# Mutating a minibinder against the Cyn operon transcriptional activator

The target is the Cyn operon transcriptional activator: MFRGMEYVYAVYQEKSISRAAERLCISQPSLSANIKRIEGKVGYPLFDRSTKPLSLTECGEKYIQSIEKIMAVENEFADYVNDWGDLKTGSLVLGGSSLFASWVLPGLIGRFSARYPKVHVELVEESTAELARLLQQGRIDMMLDNCKLDPKLFDHAVYREETLFLAVPYKFPAIQEASPYIVSREMIVTGGWKDESVKPVPLELFAREPFVMLKPENDTRKRAVEILQTAGITPDISLELDQQLTSYHVVCSGLGVAFVSDTLIREVPARPDVVYFKLPEARRSRRLRFYWKAGRYRTRAMEEFLKHTTTPAPQT

The starting minibinder is: MTLREIRRRMERRERFFEEEEEVFERLAEKLKEARKNSKNPEEFREEQRKIYKEFQKLYKEIEREVF

Folding the sequences together gives this model.
Amino acid sequence: MFRGMEYVYAVYQEKSISRAAERLCISQPSLSANIKRIEGKVGYPLFDRSTKPLSLTECGEKYIQSIEKIMAVENEFADYVNDWGDLKTGSLVLGGSSLFASWVLPGLIGRFSARYPKVHVELVEESTAELARLLQQGRIDMMLDNCKLDPKLFDHAVYREETLFLAVPYKFPAIQEASPYIVSREMIVTGGWKDESVKPVPLELFAREPFVMLKPENDTRKRAVEILQTAGITPDISLELDQQLTSYHVVCSGLGVAFVSDTLIREVPARPDVVYFKLPEARRSRRLRFYWKAGRYRTRAMEEFLKHTTTPAPQT
Amino acid sequence: MTLREIRRRMERRERFFEEEEEVFERLAEKLKEARKNSKNPEEFREEQRKIYKEFQKLYKEIEREVF
Repeated sequence: MFRGMEYVYAVYQEKSISRAAERLCISQPSLSANIKRIEGKVGYPLFDRSTKPLSLTECGEKYIQSIEKIMAVENEFADYVNDWGDLKTGSLVLGGSSLFASWVLPGLIGRFSARYPKVHVELVEESTAELARLLQQGRIDMMLDNCKLDPKLFDHAVYREETLFLAVPYKFPAIQEASPYIVSREMIVTGGWKDESVKPVPLELFAREPFVMLKPENDTRKRAVEILQTAGITPDISLELDQQLTSYHVVCSGLGVAFVSDTLIREVPARPDVVYFKLPEARRSRRLRFYWKAGRYRTRAMEEFLKHTTTPAPQT
Repeated sequence: MTLREIRRRMERRERFFEEEEEVFERLAEKLKEARKNSKNPEEFREEQRKIYKEFQKLYKEIEREVF
């Protein structure tokens, strides 16, 4: 009943029989006949033809999940065979959300590709939720993220600890009183901010300033609100954005204060119009991790990439 | 994104930051005006969403043009 499963999967991906037929280089009547033949062998419809766009039935959803498992087994064996030789060919598909895909992963990939120039490398930018789904489907090999993913579904290796700082426009009047607490970009990049002589900023100095935050489901947003609440502050959230990089630029334009990571600070150009402050210890730090599907075969490309970027995850 | 596209992004990174700065300045100006013109927080939030959608389109266009 899985002979010809590539026809069903193509229709699923395109959500259109006509577009799938074009991709497969066959006629639409031929594709439709193959789909009906497979549905006949299964004994139930796989697609709901009454919807626009075309959707799966409940049986169709299970059939797609089964296809994805079969494809994962096939790919795993192909990867195993490829690893018998030198790492002269092969592939590595990495995923990252916004900041990681745009600025962090490109640098890491550049260094990896210099060492392994014949390995085919791709980078996928998607949301954390979509990347996790792609990992389970075997469509990407690893993702970089600061969210904690389910350890039953995903293995990980720690890339680094990521710390939040308060970013404030230099022109804000509150800077005069806050100036003893300014932490330079260099101190953030080198880790010099960790010295006990560098004190967290009294957050009440900014209590009445407009805050620029990410959406409520974002980890940075949750941490920012918790840090402010612990300091007795209910923030005036004047702008709500999707991306930390956008928040950073809005701060540079003088529109408010934001919580930004040292990951972002390392990657953006130095700017004289923004200054940074150390936060109280609670909730300011999180781990940035590479994730892959739990228990999958780790290709030699994955092993070499992780070897040069990470420390192995602690056993728990 | 392919390795060629990744390398181009790294090579053109500073140019990209320069071009996006102008778009962010325009975004900031529109948001200031919307805040001034809105009668209540709910109206401002709805206007913010419209402005942000337009900004996302412009940002994607610059990304394509630079890279």

All structures and effects described here are computed predictions, and none has been confirmed by experiment.

## Contacts across both binder helices

Trial 1. Does Y52V impair binding to the target?

Result: No, predicted binding improves, and Y52V enters the parent, the best design so far. In the binder's second helix, tyrosine rests against target L241, whereas valine only grazes it. Less contact does not itself explain the gain, though the ring may be too bulky here.

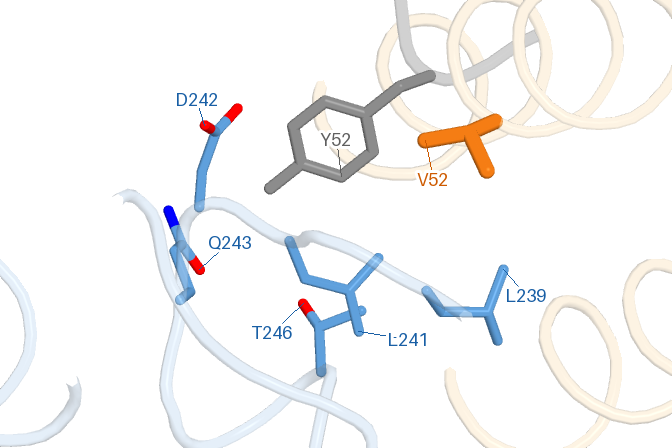
Y52V near target L239, L241 and D242, with the old side chain gray, the new one orange and target residues blue. These views use one predicted model apiece and draw its polar contacts as dashes; only those that persist from model to model count as bonds in the text.

Trial 2. What is F17Y likely to do to binding?

Result: Diminish it, by prediction, so the parent keeps F17. This first-helix ring lies against target W103, V268 and P269. Tyrosine adds a hydrogen bond to the target's E267 backbone but loses V268, suggesting that a hydroxyl suits this nonpolar patch poorly.

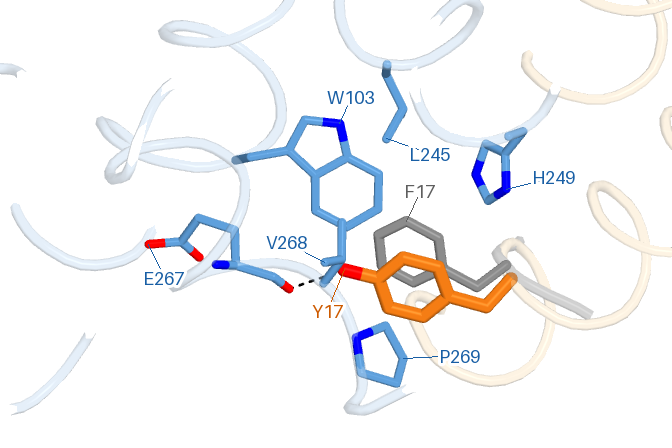
F17Y among target W103, E267, V268 and P269.

Trial 3. Should I prioritize L3K/E63F when choosing binders to make?

Result: No, predicted binding falls sharply, and the pair is dropped. In the parent, L3 of the first helix meets target S113, and E63 of the second skims target S102. The mutant cannot be placed reliably, and neither mutation can be blamed alone.

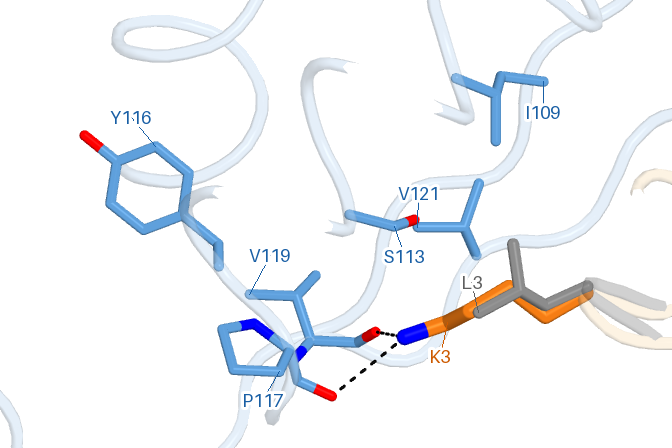
L3K near target I109, S113 and Y116.

Trial 4. Would you expect M1Y/Q56R to help the binder engage the target?

Result: No, the pair is expected to hinder engagement, and the parent stands. At the binder's tip, tyrosine retains methionine's packing and backbone hydrogen bond with target L123 and adds a bond to target E125. In the second helix, arginine trades glutamine's hydrogen bond with target D242 for one to the target's E240 backbone. Either mutation could be responsible.

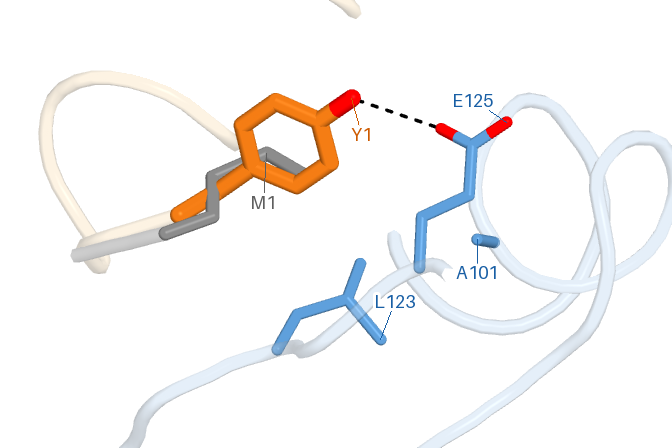
M1Y beside target A101, L123 and E125.

## The first helix along target H249 and P106

Trial 5. Does E20D impair binding?

Result: Yes, modelled binding is impaired, so binder E20 stays. Both acids touch target H249 and hydrogen-bond to it, leaving no obvious explanation in the contacts. The shorter aspartate may reach the histidine with poorer geometry.

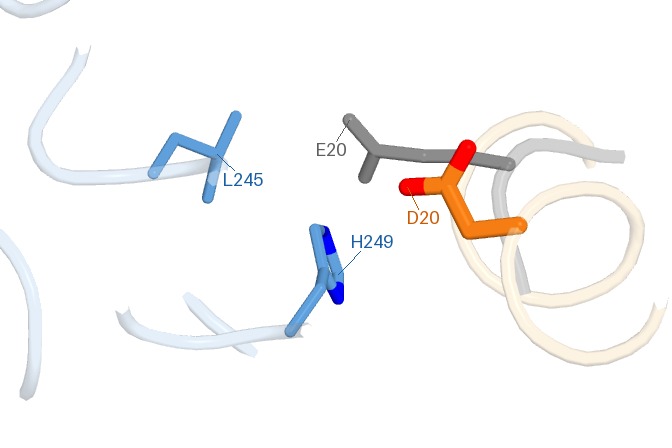
E20D beside target L245 and H249.

Trial 6. What is F24Y likely to do to binding?

Result: Likely nothing, as predicted binding is about the same, and the parent is retained. Tyrosine keeps the ring's contacts with target T246 and H249, adding target V250 and a backbone hydrogen bond to target S253. The binder also shifts, and its R13 loses a salt bridge with target E267, so gains and losses may cancel.

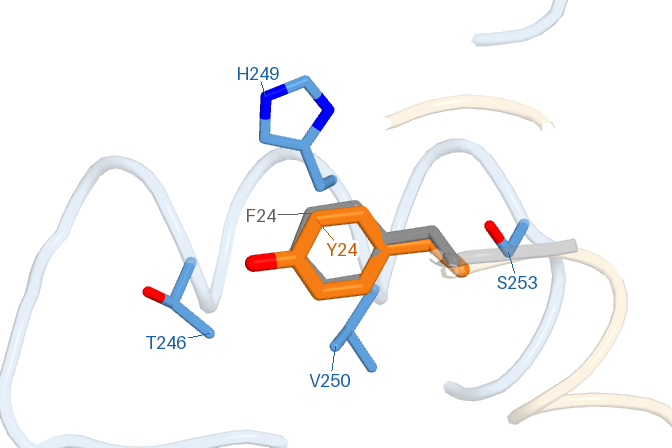
F24Y among target T246, H249, V250 and S253.

Trial 7. Does M10R deserve priority?

Result: No, computed binding falls, and the parent keeps M10. Arginine lies across target P106 and G107 just as methionine does. Contacts change farther away, including a lost salt bridge between binder E21 and target R271, but the cause is unclear. Positive charge may be unwelcome here.

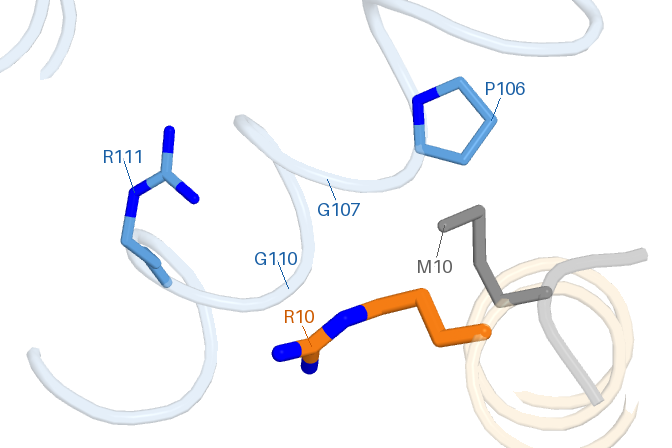
M10R near target P106, G107 and R111.

## Around target S238, S253 and R271

Trial 8. Would you expect Q48F to help engagement?

Result: No, it is predicted to hinder engagement and is discarded. In the second helix, glutamine hydrogen-bonds to the target's S238 backbone and leans on target L239. Phenylalanine's side chain cannot form that bond, a plausible cost, although the mutant's position on the target is uncertain.

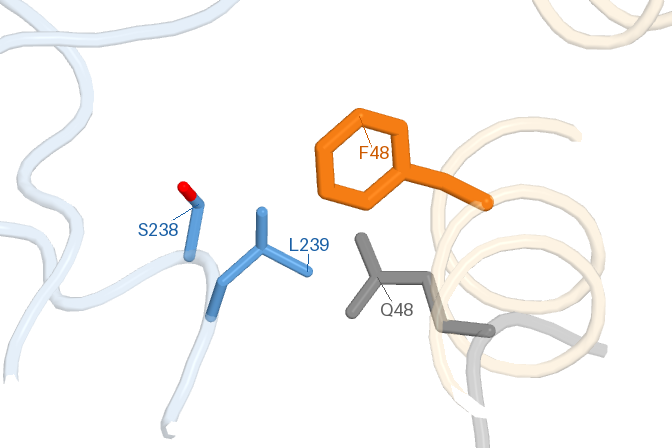
Q48F beside target S238 and L239.

Trial 9. Does A28R/K32P impair binding?

Result: No, predicted binding is left roughly intact, but the pair is not adopted. Both original first-helix residues touch target L255. Arginine instead reaches target C252 and S253 and forms a salt bridge with target D273, while approaching the target's positive R271. Proline makes no lasting contact and tends to disrupt helices, so opposing effects may be hidden.

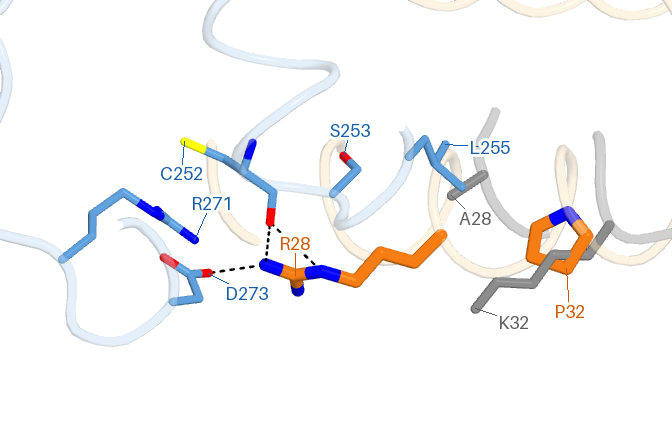
A28R/K32P near target S253, L255, R271 and D273.

Trial 10. What is E21Q likely to do to binding?

Result: Enhance it greatly, by prediction, and E21Q joins the parent. The first-helix glutamate forms a salt bridge with target R271. Glutamine instead hydrogen-bonds to target H249 and S253 and nestles against H249 and R271. The binder shifts, its R13 leaving target E267 for the target's S102 backbone. A neutral amide, which both donates and accepts hydrogen bonds, seems to fit better than an acid.

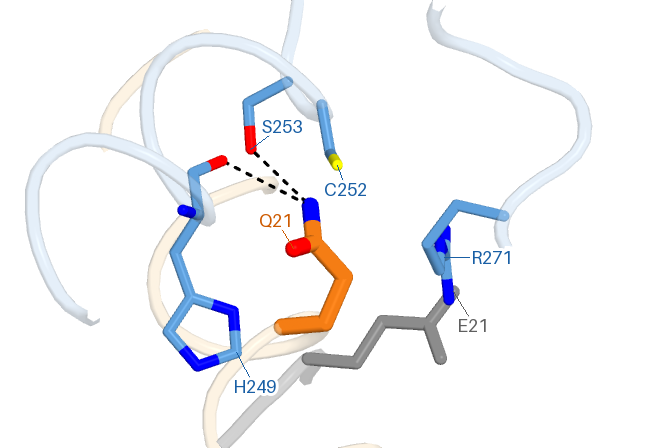
E21Q among target H249, S253 and R271.

Trial 11. Should I prioritize E25M?

Result: There is no particular reason to, since modelled binding hardly changes, and binder E25 remains. Glutamate pairs with target R271 but sits near the target's negative D273. Methionine gives up both attraction and repulsion to rest on target S253, apparently an even trade.

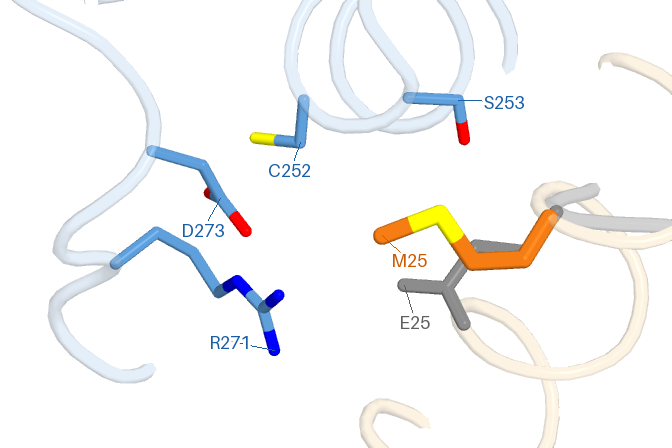
E25M near target S253, R271 and D273.

## The first helix from target W103 to V250

Trial 12. Would you expect R13E/F17M to help engagement?

Result: No, the pair is expected to hinder it severely and is rejected. Binder R13 bonds to the target's S102 backbone and lies on target W103, while binder F17 sits among target W103, Y248, H249, V268, P269 and R271. The mutant has no dependable modelled placement. Reversing the charge, removing the ring or both could account for the loss.

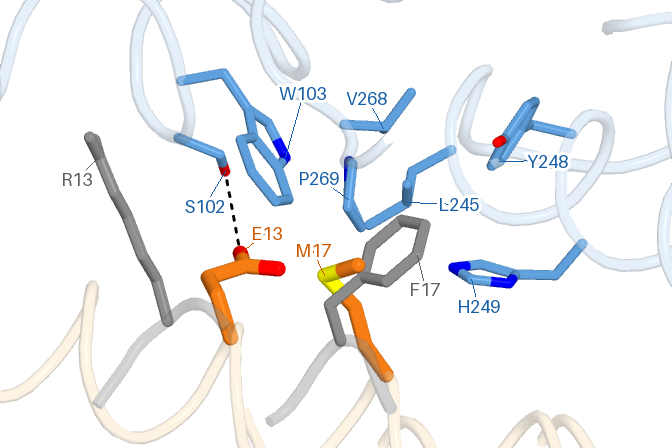
R13E/F17M near target S102, W103, H249 and P269.

Trial 13. Does M10E impair binding?

Result: No, computed binding holds about level, and the parent is unchanged. Glutamate keeps methionine's contact with target P106 but loses target G107. Given the earlier M10R, this position appears to tolerate negative charge better than positive.

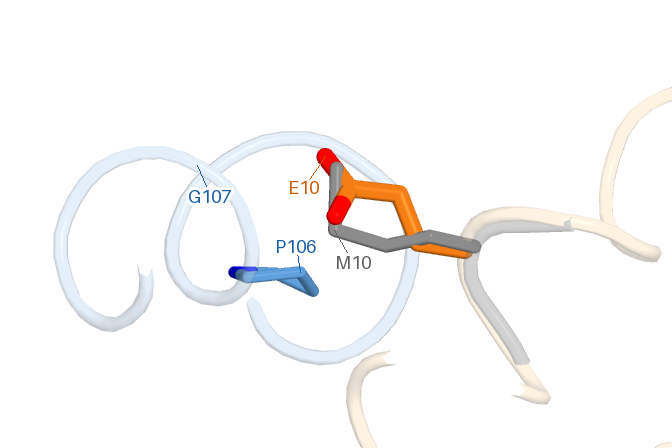
M10E beside target P106 and G107.

Trial 14. What is F24M likely to do to binding?

Result: It is predicted to enhance binding and is carried forward. Methionine stays against target H249 and V250 but gives up target T246 and S253. In the second helix, binder Q48, V52 and F55 now settle against target L239, L241 and T246, respectively. A slimmer, flexible side chain may let that helix sit closer than either aromatic ring allows.

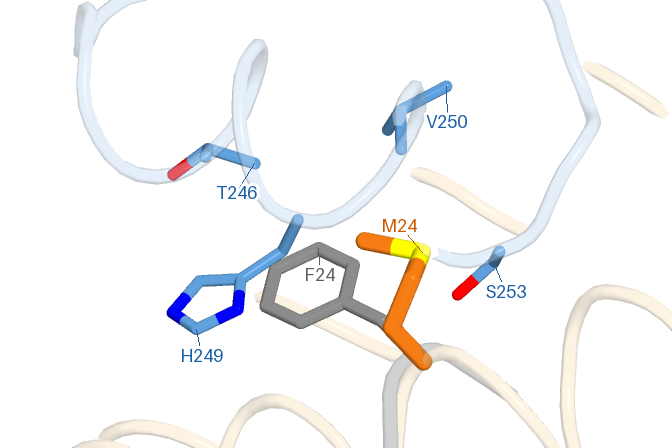
F24M among target T246, H249, V250 and S253.

## Polar contacts at target D242, S238 and S102

Trial 15. Is Q56L one to prioritize?

Result: No, predicted binding drops steeply, so binder Q56 stays. Glutamine hydrogen-bonds to target D242, whereas leucine merely brushes target L241. That bond appears important, which also fits its loss in M1Y/Q56R.

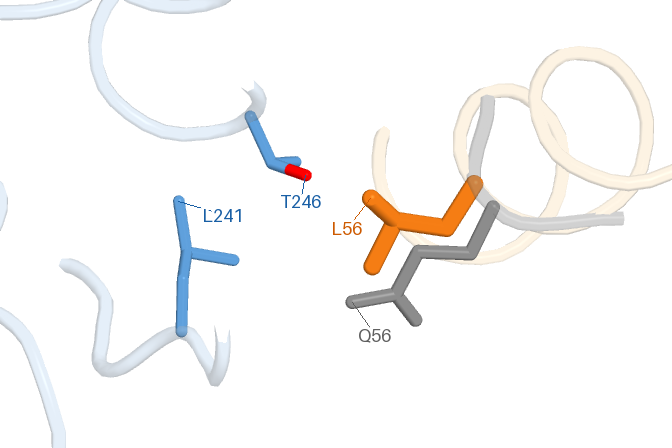
Q56L near target L241 and T246, with the old binder laid onto the new pose.

Trial 16. Would you expect Q48K/Y59Q to help engagement?

Result: Yes, the pair is expected to help, and both second-helix mutations enter the parent. Lysine preserves the contacts with target L239 and the S238 backbone and adds a hydrogen bond to that serine's side chain. Binder position 59 exchanges faint contact with target S98 for faint contact with target Q243 and T246. The added bond may contribute, but neither mutation is tested alone.

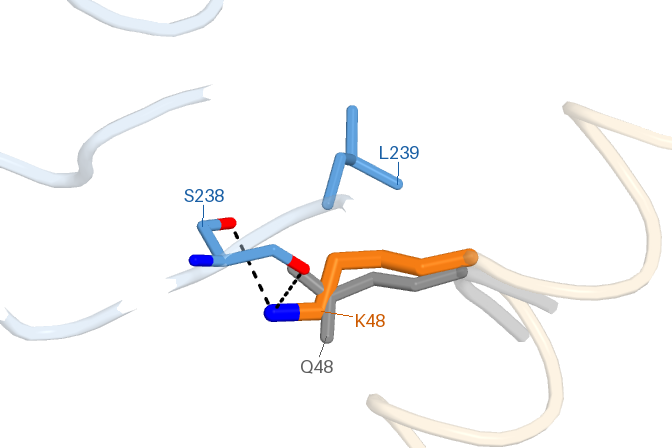
Q48K beside target S238 and L239.

Trial 17. Does R13S impair binding?

Result: Yes, modelled binding is severely impaired, and the parent keeps R13. Serine still touches target W103 but loses the bond to the target's S102 backbone, probably because it is too short. Binder E20 also switches its hydrogen bond from target H249 to T246, suggesting effects farther along the first helix.

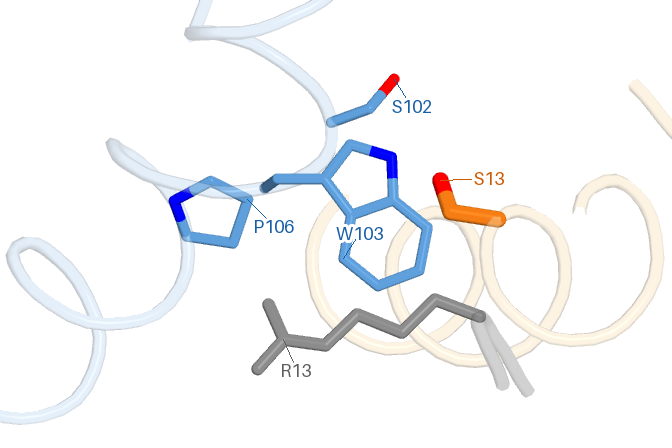
R13S near target S102, W103 and P106.

## The whole interface

The best design carries E21Q/F24M/Q48K/Y52V/Y59Q and is predicted to bind far better than the start, with a confidently modelled interface: MTLREIRRRMERRERFFEEEQEVMERLAEKLKEARKNSKNPEEFREEKRKIVKEFQKLQKEIEREVF

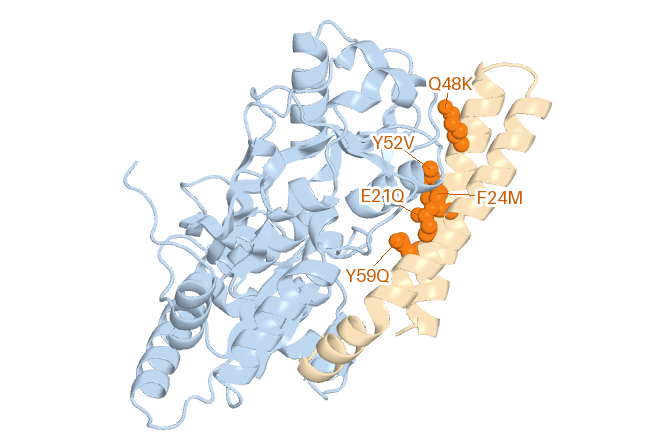
The final complex, with the target pale blue, the binder pale orange and side chains that differ from the start as orange spheres.

What does this target want from a binder?

On the binder's first helix, the predictions favor arginine at 13 reaching target S102 and W103, and phenylalanine at 17 in the neighboring nonpolar patch. Around target H249, they favor glutamate at 20, a neutral amide at 21 and flexible methionine at 24. On the second helix, they favor small valine at 52 against target L241, glutamine at 56, which can bond to target D242, and lysine at 48 together with glutamine at 59.

Binder positions 10 and 25 allow some variation. The predictions argue against arginine at 10, serine at 13, tyrosine at 17, a shorter acid at 20, and replacing the hydrogen-bonding side chains at 48 or 56 with nonpolar ones.